# A nanobody interface on the Prp19 U-box

The U-box domain of human pre-mRNA-processing factor 19 (Prp19) presents loops and a helix on which nonpolar side chains lie among polar and charged groups. A binder has to cover this mixed surface while compensating the groups it separates from water.

Target sequence: SLICSISNEVPEHPCVSPVSNHVYERRLIEKYIAENGTDPINNQPLSEEQLIDIKVAHPIRPKPPSATSIPA

Starting nanobody: QVQLQESGGGLVQPGGSLRLSCAASGFTSSNRIMSWVRQAPGEGREWVSSISFIDGSPYYDDSVKGRFTIARDNVKNTLYLLMDSLKSDDTAVYYCTTFRFDKDDDSITTVWGQGTQVTVSS

All structures and binding outcomes here are computational estimates, not measurements. Residues are numbered sequentially along each chain, without an antibody scheme. Each round mutates the reference, the best binder so far, which stays in place unless a replacement is stated.

## CDR3 and the target helix

Round 1 makes Lys103→Tyr in CDR3, where the lysine forms a salt bridge with target Glu9. Predicted affinity decreases slightly. Tyrosine still lies against Glu9 and hydrogen-bonds to it, but a neutral partner probably replaces the charge pair imperfectly.

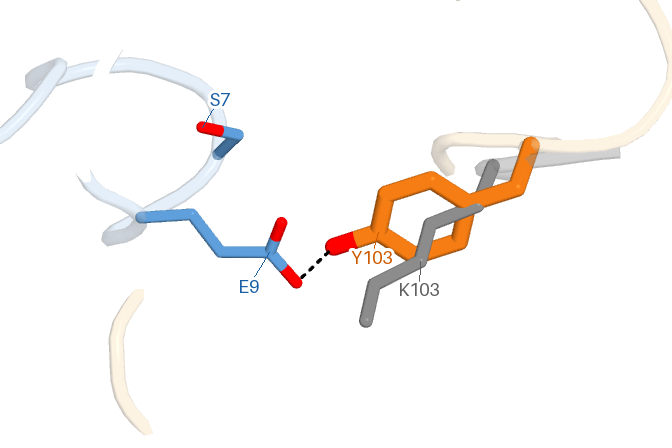
Lys103→Tyr near target Ser7 and Glu9, with the old side chain gray, the new one orange and target residues blue. The close-ups each come from a single predicted structure, whose polar contacts are dashed; a bond that most other predictions lack is treated as absent in the text.

Round 2 tests Arg32→Leu/Ile108→Val. The CDR1 arginine has no stable contact, while the CDR3 isoleucine touches target Ile6, Leu28 and Tyr32. The result is a slight predicted loss. Leucine meets target Asn8, and valine retains only target Tyr32. Reduced nonpolar coverage may be responsible, although the mutations are not tested separately.

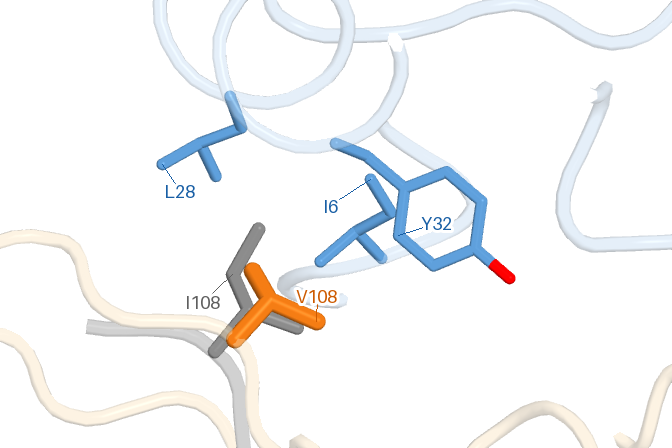
Ile108→Val beside target Ile6, Leu28 and Tyr32.

Round 3 makes Phe99→Leu/Ile108→Leu, changing the same isoleucine and a CDR3 phenylalanine that rests on target Tyr32 and Pro40. The predicted gain is large, and this design becomes the reference. Leu99 keeps both partners and adds target Ile6, while Leu108 touches target Ile6, Lys31 and Tyr32. Binder Asp106 also gains a salt bridge to Lys31. The leucines may fit better between loop and helix, but neither can be credited alone.

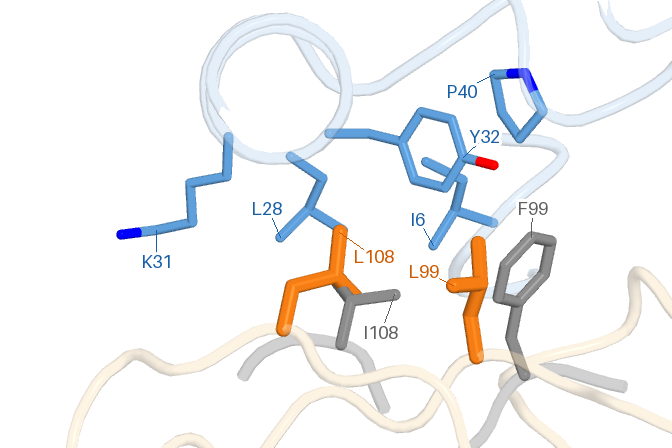
Phe99→Leu/Ile108→Leu among target Ile6, Leu28, Lys31, Tyr32 and Pro40.

## Positions near target His22 and Glu9

Round 4 introduces Ser52→Asn in CDR2, where serine only grazes target His22 and Ile41. Predicted affinity is essentially unchanged. Asparagine remains equally peripheral, and contacts gained by binder Arg32 may offset packing lost elsewhere.

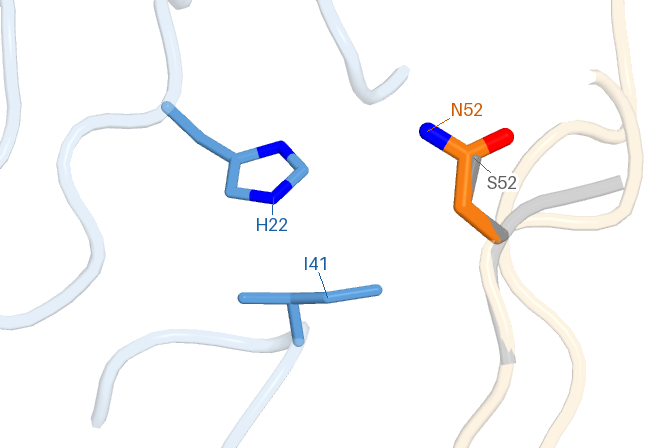
Ser52→Asn near target His22 and Ile41, with the old binder superimposed on the new pose.

Round 5 revisits the salt bridge to target Glu9 with Lys103→Arg. This is expected neither to help nor to hurt. Arginine preserves the bridge and reaches target Ile70, but approaches the like charge of target Arg27, which may cancel any benefit.

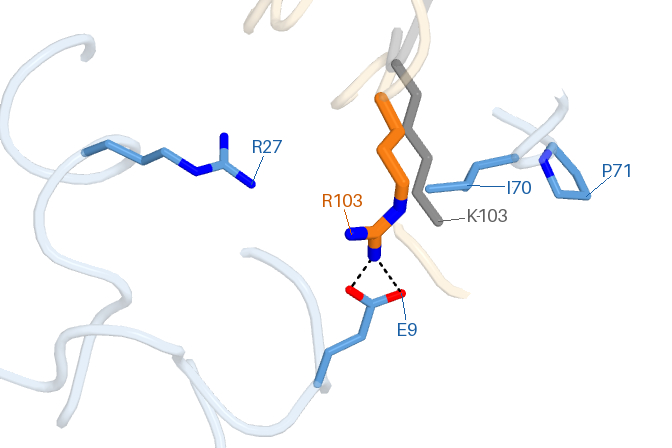
Lys103→Arg near target Glu9, Arg27 and Ile70, with the old binder superimposed on the new pose.

## CDR1, CDR2 and the target loops

Round 6 alters CDR1 with Ser30→Asn/Arg32→Thr/Ile33→Ser. In the reference, serine skims target Ile6 and Ser7, arginine touches Asn8, and isoleucine sits against Ser5, Pro40 and Ile41. Predicted affinity holds steady. Binder Thr32 hydrogen-bonds to the target Ser5 backbone, while Asn30 and Ser33 make little contact. New hydrogen bonds may compensate for the lost isoleucine packing.

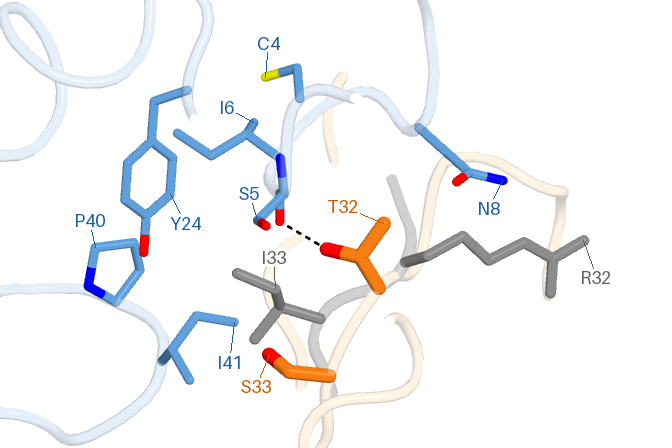
Arg32→Thr/Ile33→Ser near target Ser5, Asn8, Pro40 and Ile41.

Round 7 tests Asn31→Ser/Ile33→Met/Tyr59→Ser. Besides that isoleucine, it replaces a CDR1 asparagine that scarcely reaches target Asn8 and a CDR2 tyrosine that hydrogen-bonds to target His22 and covers Ile41 and Asn42. The combination is expected to hurt. Binder Ser31 engages Asn8, and methionine adds target Ile6. Binder Ser59 bonds to the Ile41 backbone but gives up the His22 bond and Ile41 packing, a plausible source of the loss.

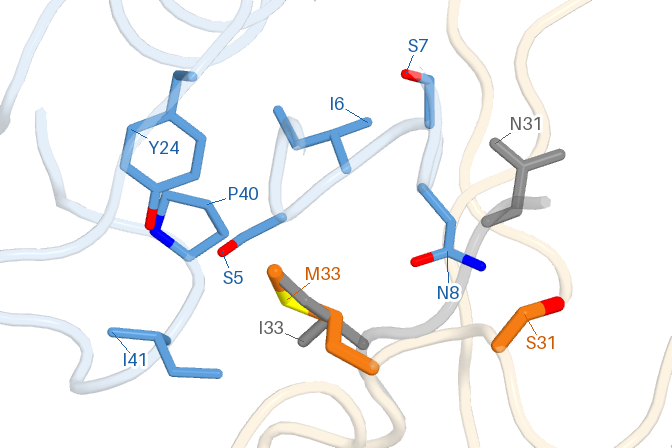
Asn31→Ser/Ile33→Met near target Ser5, Ile6, Asn8, Pro40 and Ile41.

Round 8 combines Arg32→Asn/Ser52→Asn/Lys103→Arg, at positions that respectively touch target Asn8, graze His22 and Ile41, and pair with Glu9. Predicted affinity increases, and all three mutations enter the reference. Binder Asn32 hydrogen-bonds to the target Ser5 backbone, and binder Ile33 now reaches target Ile6. Because the other two mutations are neutral individually, Asn32 is the likeliest contributor, though it may depend on them.

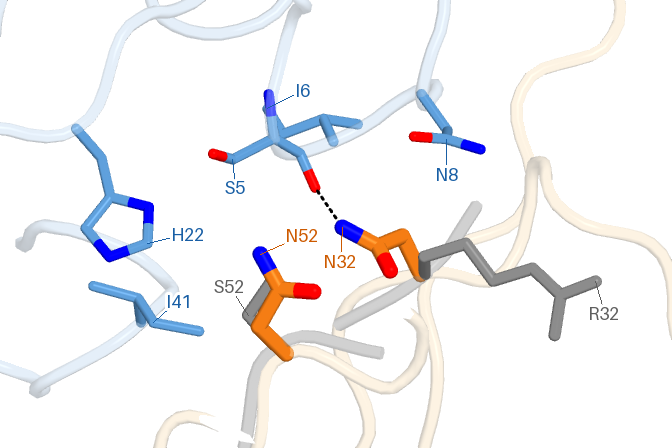
Arg32→Asn/Ser52→Asn near target Ser5, Asn8, His22 and Ile41.

Round 9 makes Ile33→Glu/Tyr59→Val. The isoleucine contacts target Ser5, Ile6, Pro40 and Ile41, and the tyrosine contacts His22, Ile41 and Asn42. A large predicted loss follows. Glutamate hardly engages the target, and valine keeps only Asn42. Placing a charge by a nonpolar patch and removing the ring could both contribute.

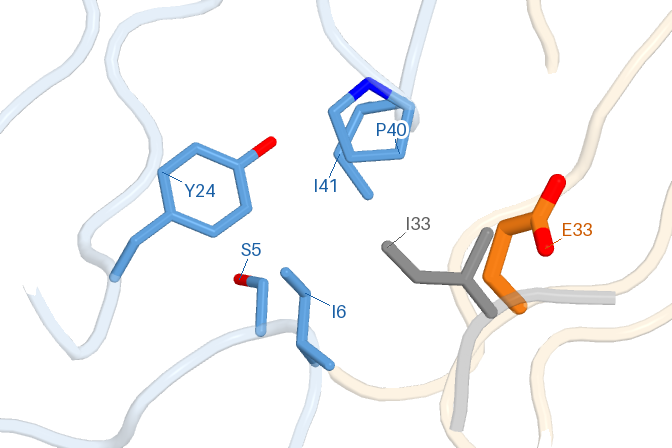
Ile33→Glu among target Ser5, Ile6, Tyr24, Pro40 and Ile41.

Round 10 tests the reversion Asn52→Ser, where asparagine lightly brushes target Ser5, His22 and Ile41. No appreciable change is predicted. Serine is similarly marginal, suggesting that the round 8 gain does not require Asn52, which nevertheless stays in the reference.

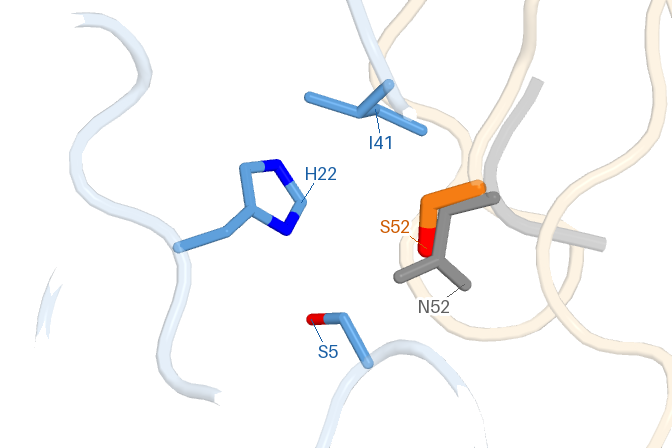
Asn52→Ser near target Ser5, His22 and Ile41.

Round 11 makes Ile33→Tyr, replacing the side chain that spans target Ser5, Ile6, Pro40 and Ile41. Predicted affinity decreases sharply. Tyrosine retains only Pro40 and Ile41, and binder Tyr59 loses its hydrogen bond to target His22. The ring is probably too bulky and rigid to fit without disturbing its neighbors.

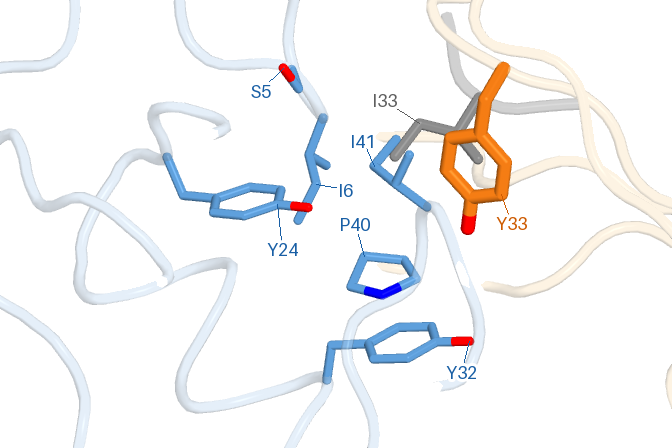
Ile33→Tyr among target Ser5, Ile6, Tyr24, Tyr32, Pro40 and Ile41.

Round 12 introduces Ile54→Arg in CDR2, where isoleucine lies against target Asn8. The mutation is expected to help and joins the reference. Arginine hydrogen-bonds to Asn8, whose polar groups are likely better served by a donor than by a hydrocarbon.

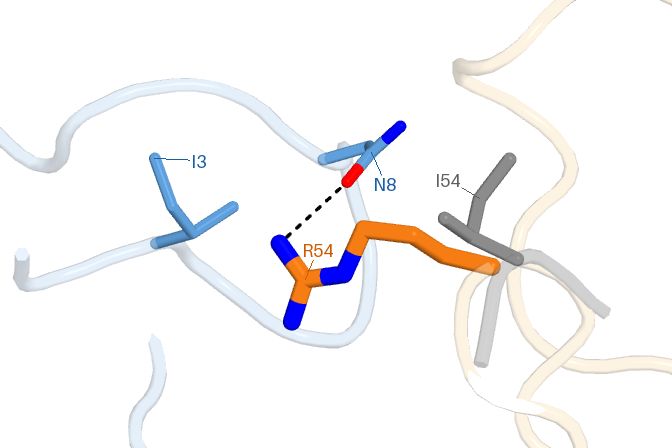
Ile54→Arg beside target Ile3 and Asn8.

## Charged contacts and surrounding positions

Round 13 tests Asp106→Gln in CDR3, where aspartate forms salt bridges with target Arg27 and Lys31. Predicted affinity stays about level. Glutamine hydrogen-bonds to Arg27 and keeps a backbone bond to Lys31, while binder Arg103 no longer lies close to Arg27. These effects may balance the lost bridges.

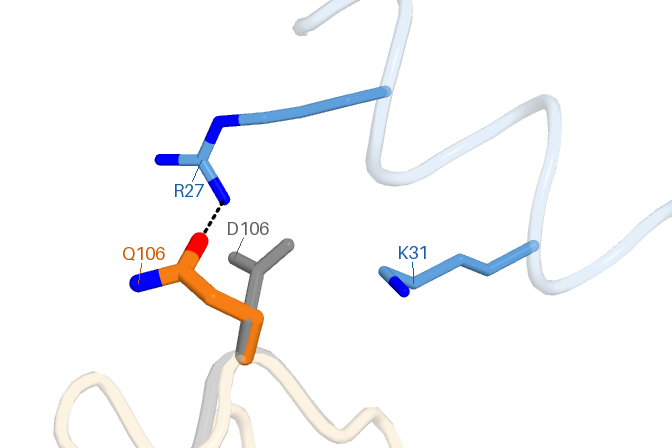
Asp106→Gln beside target Arg27 and Lys31.

Round 14 makes Tyr59→Ile/Arg103→Pro. The tyrosine engages target His22, Ile41 and Asn42, and the arginine pairs with target Glu9. The pair is expected to hurt greatly. Isoleucine touches only Ile41, and proline makes no lasting contact. Losing both the hydrogen bond and the salt bridge offers an explanation, although their shares are unresolved.

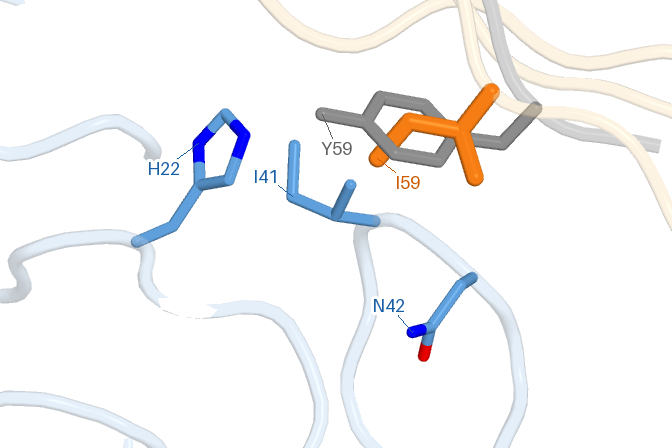
Tyr59→Ile beside target His22, Ile41 and Asn42.

Round 15 makes Asn31→His/Phe53→Trp at CDR1 and CDR2 positions without persistent target contacts. The predicted effect is neutral. Neither new side chain engages the target, which probably explains the tolerance.

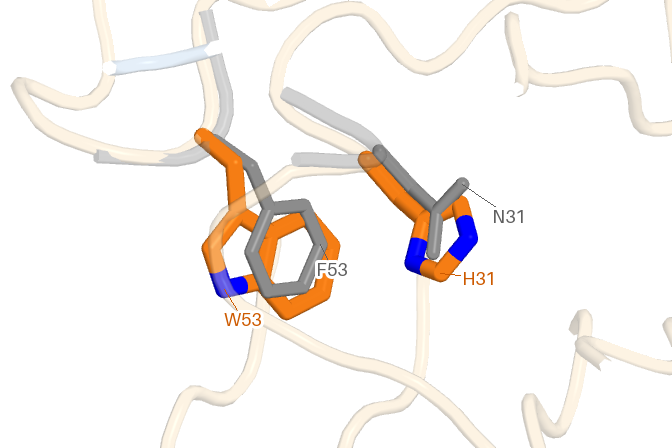
Asn31→His/Phe53→Trp, with no target residue near enough to be drawn.

## The interface as a whole

The best design is that of round 12, a large predicted gain over the start, with a confidently modelled interface. It carries Arg32→Asn/Ser52→Asn/Ile54→Arg/Phe99→Leu/Lys103→Arg/Ile108→Leu.

Final nanobody: QVQLQESGGGLVQPGGSLRLSCAASGFTSSNNIMSWVRQAPGEGREWVSSINFRDGSPYYDDSVKGRFTIARDNVKNTLYLLMDSLKSDDTAVYYCTTLRFDRDDDSLTTVWGQGTQVTVSS

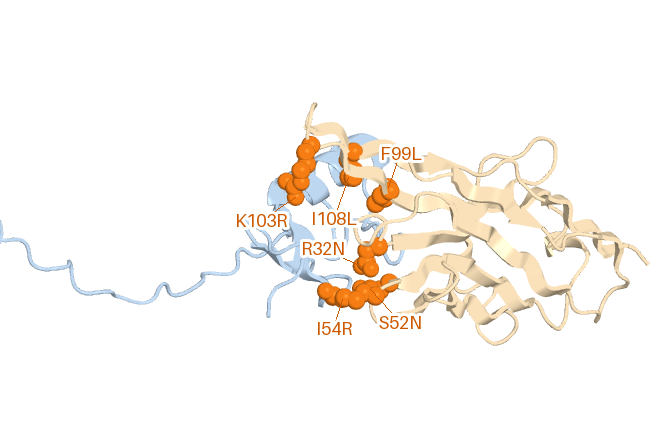
The final complex, with the target pale blue, the binder pale orange and side chains that differ from the start as orange spheres.

The predictions favor aliphatic side chains over target Ile6, Tyr32, Pro40 and Ile41, supplied by binder Ile33 and the pair Leu99 and Leu108. They also favor keeping binder Tyr59 against target His22, Ile41 and Asn42, although it is only ever replaced alongside other mutations. Binder Trp47 and Phe101 add packing that remains untested.

Around this core, the models favor hydrogen-bonding side chains: binder Arg54 for target Asn8, and probably binder Asn32 for the target Ser5 backbone. Lysine or arginine at binder position 103 suits target Glu9, and position 106 accepts aspartate or glutamine. The clearest predicted liability is tyrosine at position 33. Combined mutations also argue against glutamate there, smaller residues at 59, proline at 103 and, more weakly, valine at 108.